Q: The target is a regulator of ribonuclease activity B domain-containing protein from Pseudomonadota, with this sequence: MIKNFPNDDDGDVLKGLQEKGVDLNQPRKIEYYCYAENESVAFKIAAKIEDLGYQCDVFHDENASSIDKVYSVYCAQIMVPAYDDIIRTQSELNSALSNFNTKCDGWGTLVE

The starting binder is a nanobody: EVQLVESGGGLVQAGGSLRLSCVASGIIYPFFHMAWYRQPPGNERDWVATIRNRRTHYADSVKGRFTVSRDNAKNTLYLQMNSLEPEDTATYYCWDQRNKIWGQGTLVTVSS

A model of the two together, with the target as the first chain:
Amino acid sequence: MIKNFPNDDDGDVLKGLQEKGVDLNQPRKIEYYCYAENESVAFKIAAKIEDLGYQCDVFHDENASSIDKVYSVYCAQIMVPAYDDIIRTQSELNSALSNFNTKCDGWGTLVE
Amino acid sequence: EVQLVESGGGLVQAGGSLRLSCVASGIIYPFFHMAWYRQPPGNERDWVATIRNRRTHYADSVKGRFTVSRDNAKNTLYLQMNSLEPEDTATYYCWDQRNKIWGQGTLVTVSS
Repeated sequence: MIKNFPNDDDGDVLKGLQEKGVDLNQPRKIEYYCYAENESVAFKIAAKIEDLGYQCDVFHDENASSIDKVYSVYCAQIMVPAYDDIIRTQSELNSALSNFNTKCDGWGTLVE
Repeated sequence: EVQLVESGGGLVQAGGSLRLSCVASGIIYPFFHMAWYRQPPGNERDWVATIRNRRTHYADSVKGRFTVSRDNAKNTLYLQMNSLEPEDTATYYCWDQRNKIWGQGTLVTVSS
């Protein structure tokens, strides 16, 4: 069954998954991202979000400009990727991130 | 597993334009943490541009001439190259920072 999604960044991801044959009714590991300005802040963010039940990883962005944060924090959980739940999850993460001068800036999943 | 496949390279006269594509398989991210690099013949691989989610950054040598964009539904990253110069001759690679994977490269030759 082909689902329609809103014409926004999150809907575009779901549309891409559907076009690749992903069953959007099944739980999947969904990764959410945010950025941090340094390693210390990145690990504090990871610890905070892991307390919410996520598995987080920290990566150093080797090519960040002076105006961008140089670390990426990827936080994953198993969930059914329904549009409304994706939006709600990003809002919940943004509340948890409110003290870190960052926000959830996207999400995705690996296919196969 | 993640694979990156570049395309769109070719022979073009100075002043011309090309659009390169990088298709990511096995990755569904609406906001790529990816970069374009190029390797001129006989030289080391040089950074060209980075996309981090919705943010783009460029090497000084290409700023104003090259533009990175993406199509989330197709999981594709583009490099629009305008006002090409002979010194832009190189094999162009996309790089996935999250998975530390290089594409196979696509050759761009700019003739005078």

Where is the site?

A: It spans a target helix from D9 to K20, strands bearing E31, Y33, Y35, D57 to D61, V70, Y74 and D105 to V111, and loop residues such as I67. Numbering runs sequentially along each chain, with no antibody scheme. All structures and outcomes here are predictions, and none is a measurement. The starting binder, which cannot be placed reliably on the target, is the reference until a candidate beats it.

Q: Does the binder mutation R52P, in CDR2, help or hurt?

A: Neither, by prediction. Proline rests against target Y35, but without a reliable starting pose there are no arginine contacts to compare. The reference stays.

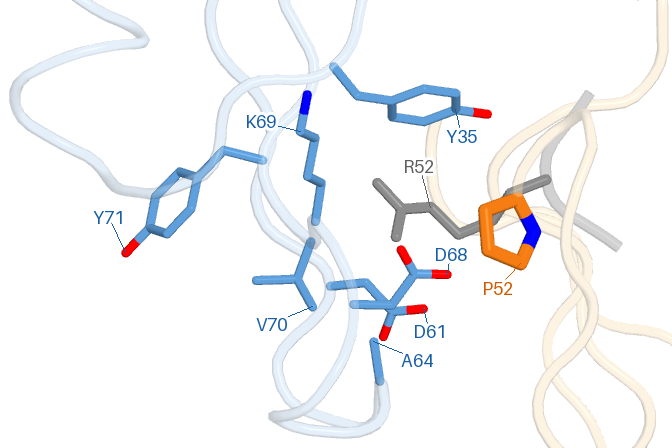
R52P near target Y35, D61 and V70, with the old side chain gray, the new one orange and target residues blue. These views use one predicted model apiece and draw its polar contacts as dashes; the text goes by what most predictions agree on, which may be fewer bonds.

Q: How does G26V/Y29I, in CDR1, rate for binding?

A: Most likely neutral. Binder V26 finds no lasting partner and I29 only grazes target V111, so these greasy side chains appear to bury little. Neither is kept.

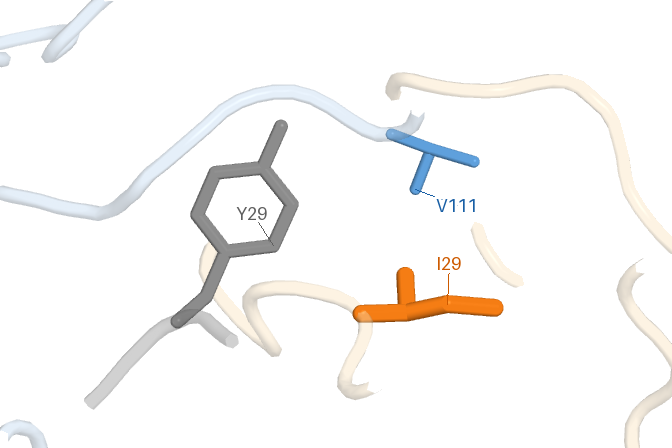
Y29I near target V111, with the old binder superimposed on the new pose.

Q: Is N53Q/R98D tolerated without loss of affinity?

A: No, predicted affinity falls. Neither version has a dependable pose, so contacts cannot explain it. Swapping a positive charge for a negative one may suit this acidic site poorly, but the CDR2 and CDR3 changes cannot be separated. Both are dropped.

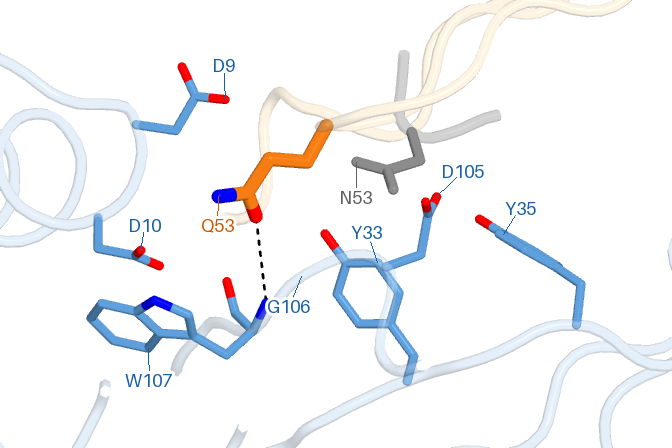
N53Q near target D9, Y33, Y35 and D105.

Q: What does G26A do to target engagement?

A: Probably nothing. The added methyl group merely brushes target L110, V111 and E112, and the starting design remains the reference.

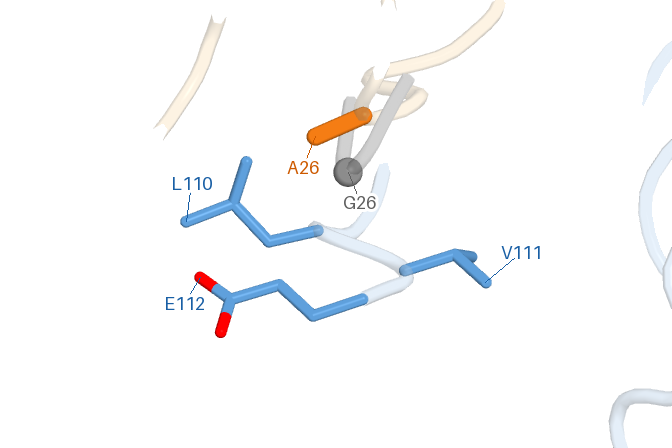
G26A beside target L110, V111 and E112.

Q: After I28F/F31N, does binding go down?

A: No, it is predicted to go up, and a defined pose emerges. Binder F28 lies against target V13, G16, L17, K20 and V111, while its backbone hydrogen-bonds to that of target T109. The backbone of binder N31 bonds to target Y33. A broad ring filling the nonpolar space between helix and strand is a plausible anchor, though either mutation may contribute. This becomes the reference.

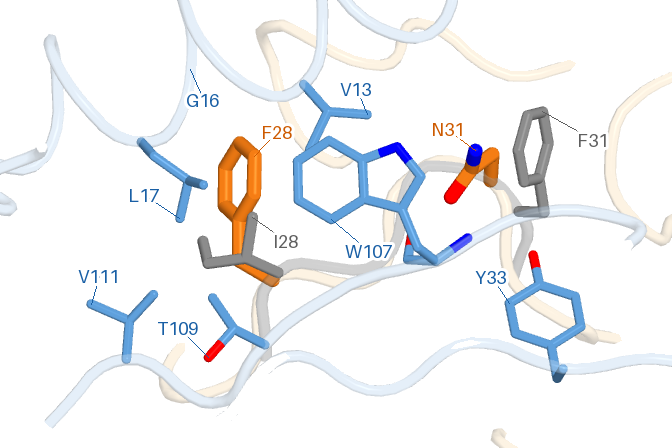
I28F/F31N with target V13, L17, Y33, T109 and V111.

Q: Does Y29N/R52S strengthen the binder's hold?

A: No, modelled binding weakens and the pose becomes uncertain. In the reference, binder Y29 hydrogen-bonds to target E31 and lies on G108 and T109, while binder R52 leans on target Y35. The shorter replacements may not reach these partners. The pair is discarded.

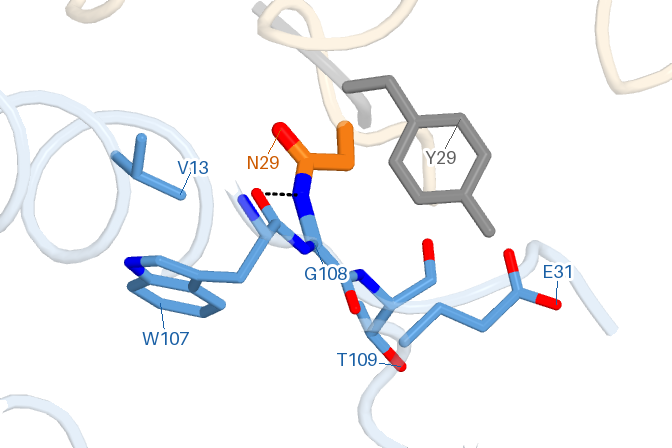
Y29N near target E31, G108 and T109.

Q: Does P30V/H57F help or hurt?

A: It is predicted to help. Binder P30 contacts only target V13, whereas valine also reaches D9, G106 and W107, and its backbone bonds to target Y33 and the W107 backbone. Unlike proline, valine has a backbone NH to donate, which may help it pair with the strand.

In CDR2, F57 finds target I67, where histidine has no regular partner. Binder R52 gains a salt bridge to target D61 and binder F32 meets target Y74, although binder Y29 leaves target G108. The credit cannot be divided, and both mutations enter the reference.

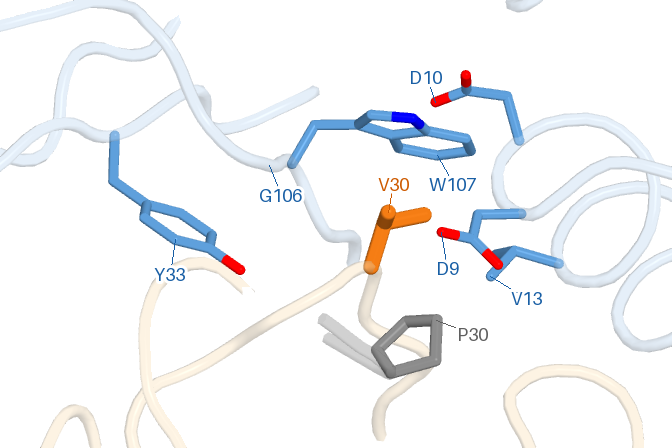
P30V with target D9, V13, G106 and W107, the old binder superimposed on the new pose.

Q: How would you rate Y29F?

A: Harmful, most likely. Either ring only skims target V13, W107 and G108, so local contacts do not explain the cost of removing the hydroxyl. Elsewhere, binder W47, R52 and R98 lose packing on target A64, K69 and E31, respectively. Tyrosine stays.

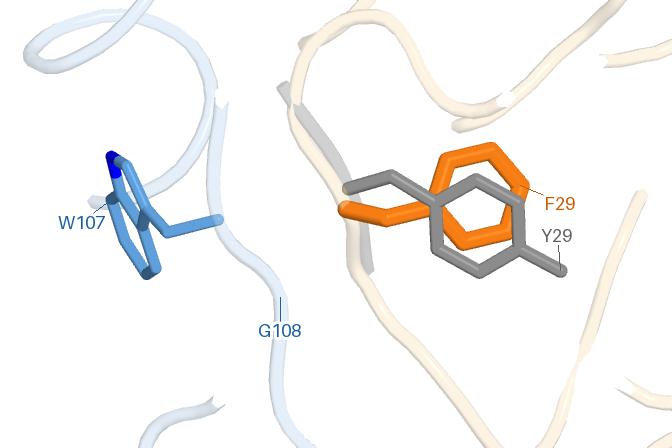
Y29F beside target W107 and G108.

Q: Is F28I/V30I tolerated?

A: No, computed affinity drops. Binder I28 still meets target L17, K20 and V111, but loses V13, G16 and the backbone bond to T109. Binder I30 gives up target D9, G106 and W107, including the backbone pairing. Both positions remain hydrophobic, so shape seems to matter, though either mutation could be responsible. The reference stands.

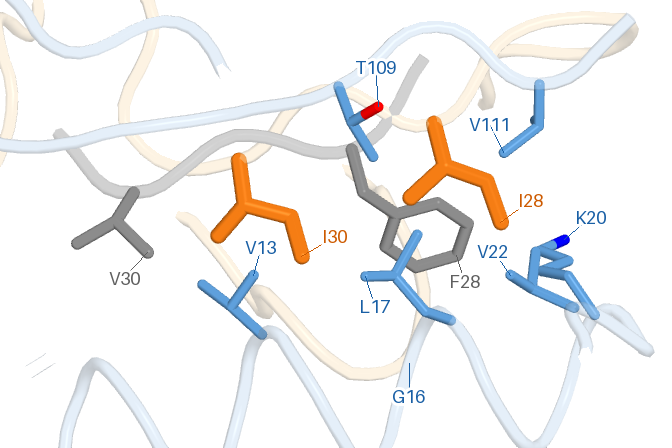
F28I/V30I with target V13, G16, L17, K20 and V111.

Q: What follows from W95A/R98N for engagement?

A: Probably much weaker engagement, with no reliable pose left. Binder R98 forms salt bridges with target E31 and D57 and lies against F59 and Y74; short, neutral asparagine cannot form such bridges. Binder W95 has no consistent target contact, but might support the CDR3 loop. Neither mutation is kept.

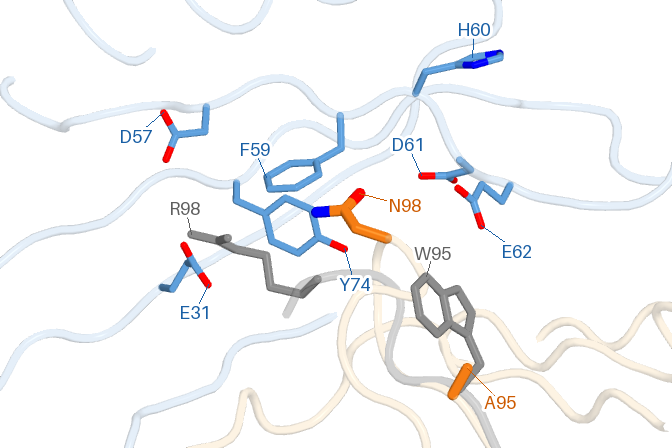
W95A/R98N near target E31, D57, F59 and Y74, with the candidate superimposed on the earlier pose.

Q: With G26A on the current reference, does binding go down?

A: No, it stays about level in the prediction. Glycine and alanine make the same backbone hydrogen bond to target V111, which needs no side chain. Binder H33 loses its bond to target D61 and binder R52 its contact with target K69, at little apparent cost. Glycine is retained.

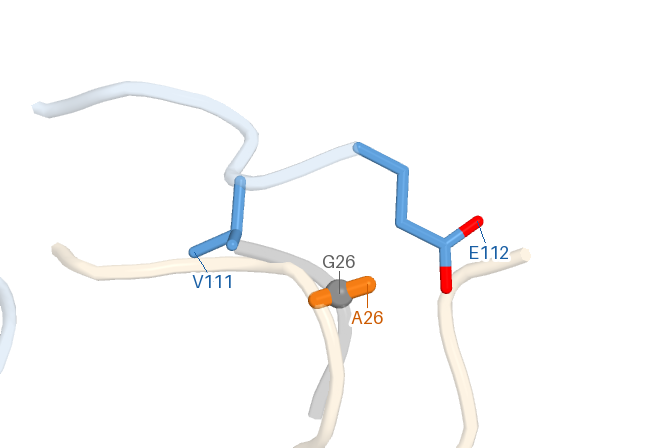
G26A beside target V111 and E112.

Q: Does R52L/R98V strengthen the hold?

A: No, it is expected to weaken. Binder R52 forms salt bridges with target D61 and D68, whereas leucine just grazes target V70. Binder V98 keeps target Y74 but loses F59 and the bridges to E31 and D57. Several CDR1 contacts also go. Removing two positive charges that face acids is a likely cause, with each one's share unknown. Both arginines stay.

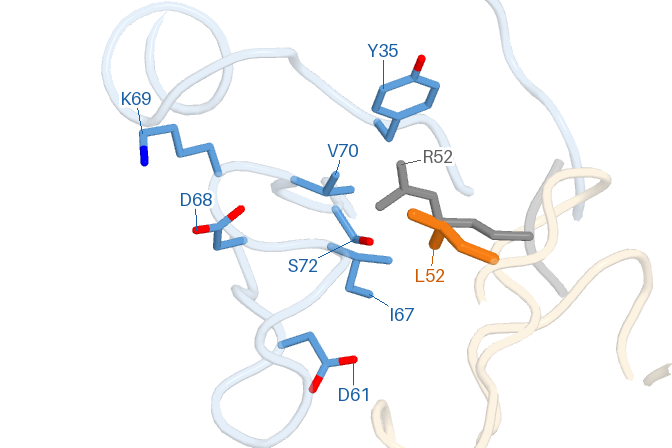
R52L near target D61, D68, K69 and V70.

Q: Does F32L help or hurt?

A: It helps greatly, according to the prediction. Binder F32 packs against target Y33 and Y74, with a backbone bond to Y33, while leucine keeps only the Y33 packing. Binder V30 also loses its bond to that tyrosine. Meanwhile, binder R54 gains a salt bridge to target D105, and binder R52 moves from target K69 to V70.

The local contacts alone do not explain the gain. Perhaps the smaller side chain lets the loops settle more favorably. This is the new reference.

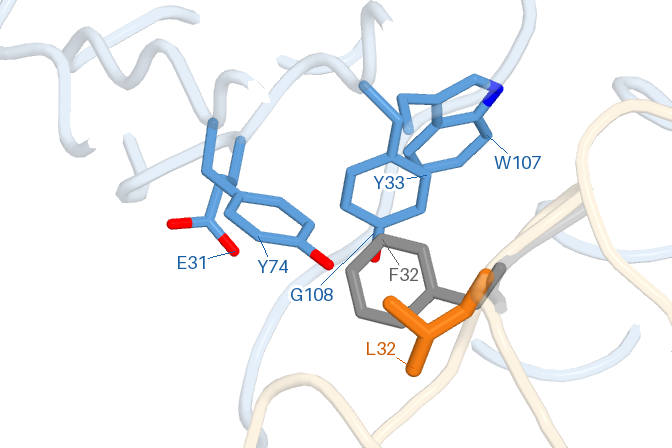
F32L with target E31, Y33 and Y74.

Q: How does I27M/R52N rate?

A: Most likely harmful. Binder I27 rests on target L110, but flexible methionine only brushes that strand. Position 52 trades target V70 for Y35. Binder Y29 gains contacts, including a hydrogen bond to target E31, yet the salt bridges from binder R54 to target D105 and binder R98 to target D57 disappear. Those losses may outweigh the gains, and the pair is dropped.

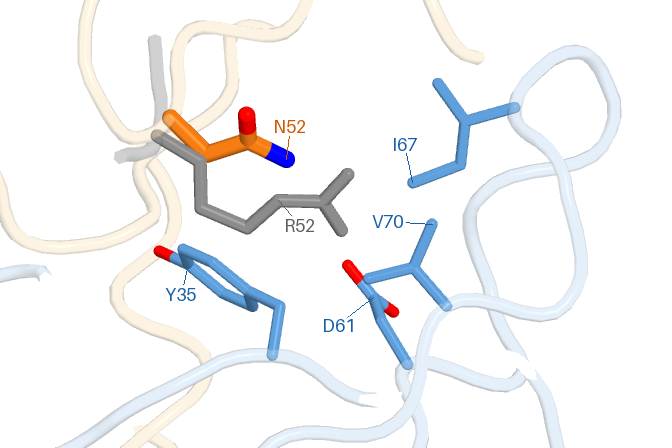
R52N near target Y35, D61 and V70.

Q: Is R98Y tolerated without loss of affinity?

A: No, the predicted loss is large. Tyrosine still packs on target E31 and Y74 and hydrogen-bonds to E31, but both salt bridges are gone. Binder L32, R52 and N53 lose packing too. This lone mutation suggests that bulk and a hydroxyl cannot replace a positive charge between target E31 and D57. Arginine stays.

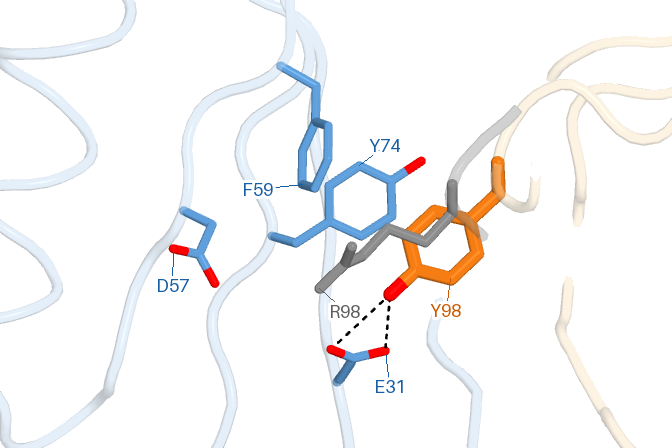
R98Y with target E31, D57, F59 and Y74.

Q: What does T50M/R98W do to engagement?

A: It probably weakens it sharply. Binder W98 lies against target Y33, S72 and Y74, leaving the two acids without their salt bridges, and binder K100 loses target F59. Binder M50 scarcely reaches target D68, where threonine has no stable contact. The result fits a need for charge at 98, although methionine may contribute. The reference is unchanged.

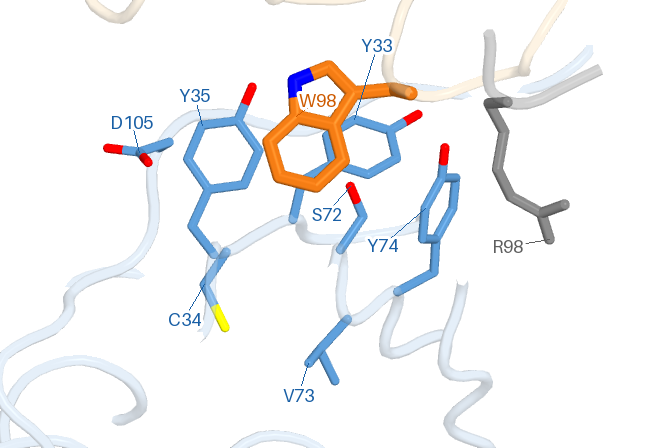
R98W near target Y33, S72 and Y74.

Q: After N31V/L32M, does binding go down?

A: Yes, steeply in the prediction. Binder N31 hydrogen-bonds to both the side chain and backbone of target D105. Valine has no polar group for this and lies on target Y33 instead, while binder M32 loses leucine's contact with that ring. The bridge from binder R54 to target D105 also breaks. Losing this polar network plausibly matters, but neither mutation is isolated. Both are dropped.

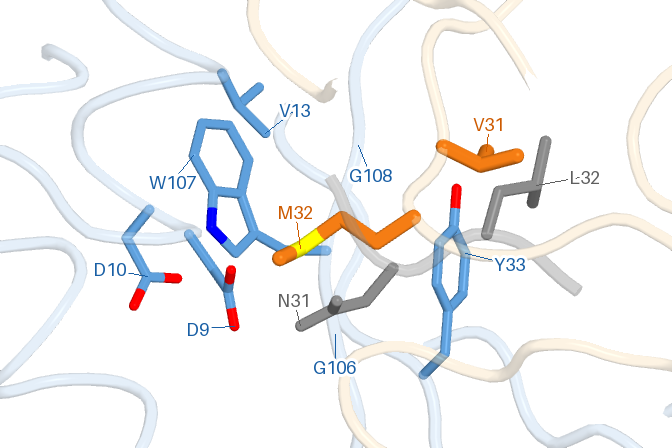
N31V/L32M near target Y33, G106 and W107, with the old binder superimposed on the new pose.

Q: Does N53Q/R54K strengthen the hold?

A: No, predicted binding is much weaker, and the pose shifts. Binder Q53 leaves target Y35, where asparagine packs, and hydrogen-bonds to target D10 and the G106 backbone. Binder K54 hardly reaches target D9 and D105, both of which arginine bridges. Binder F28 also slips off target G16 and L17. Lysine keeps the charge but lacks arginine's broad, forked tip, which may matter here, as may glutamine's extra length. Neither is kept.

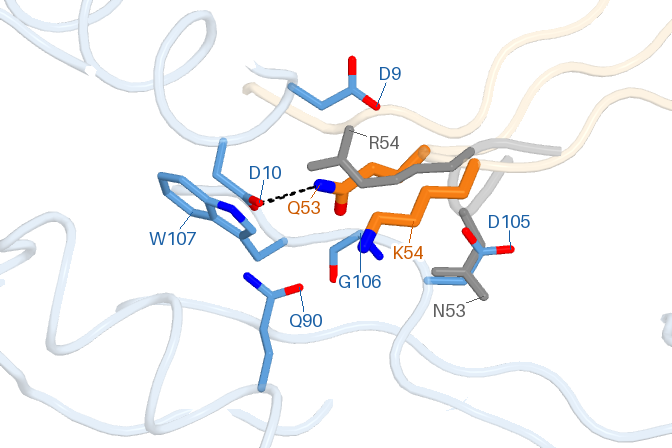
N53Q/R54K near target D9, D10, D105 and G106, with the old binder superimposed on the new pose.

Q: Which design is best overall?

A: The one carrying I28F/P30V/F31N/F32L/H57F, which has a confidently modelled interface and is predicted to bind far better than the start.

Its sequence is: EVQLVESGGGLVQAGGSLRLSCVASGIFYVNLHMAWYRQPPGNERDWVATIRNRRTFYADSVKGRFTVSRDNAKNTLYLQMNSLEPEDTATYYCWDQRNKIWGQGTLVTVSS

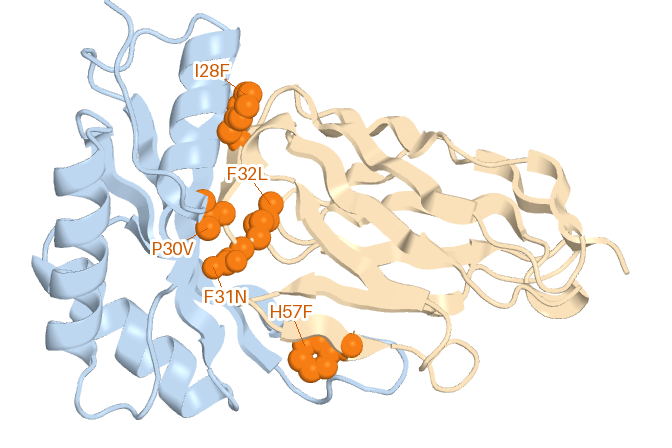
The whole final complex, with the target pale blue, the binder pale orange and side chains that differ from the start as orange spheres.

Q: What does this target want from a binder?

A: The predictions favor a CDR1 that runs along the target's strand, with binder positions 26, 28 and 30 making backbone bonds to target V111, T109 and W107. They favor an aromatic ring at 28 against the target helix, a compact valine at 30, and an amide at 31 for target D105, though these were tested only in pairs. Single mutations support leucine over phenylalanine at 32 and tyrosine over phenylalanine at 29.

Around that loop, the predictions favor arginines facing acids: binder R98 for target E31 and D57, and, on less direct evidence, binder R54 for target D9 and D105. Binder I27 and F57 add hydrophobic contacts with target L110 and I67.

The changes to avoid are uncharged or acidic residues at 98, even large aromatics, and combinations that break the bonds to target D105 or pull binder F28 off the helix.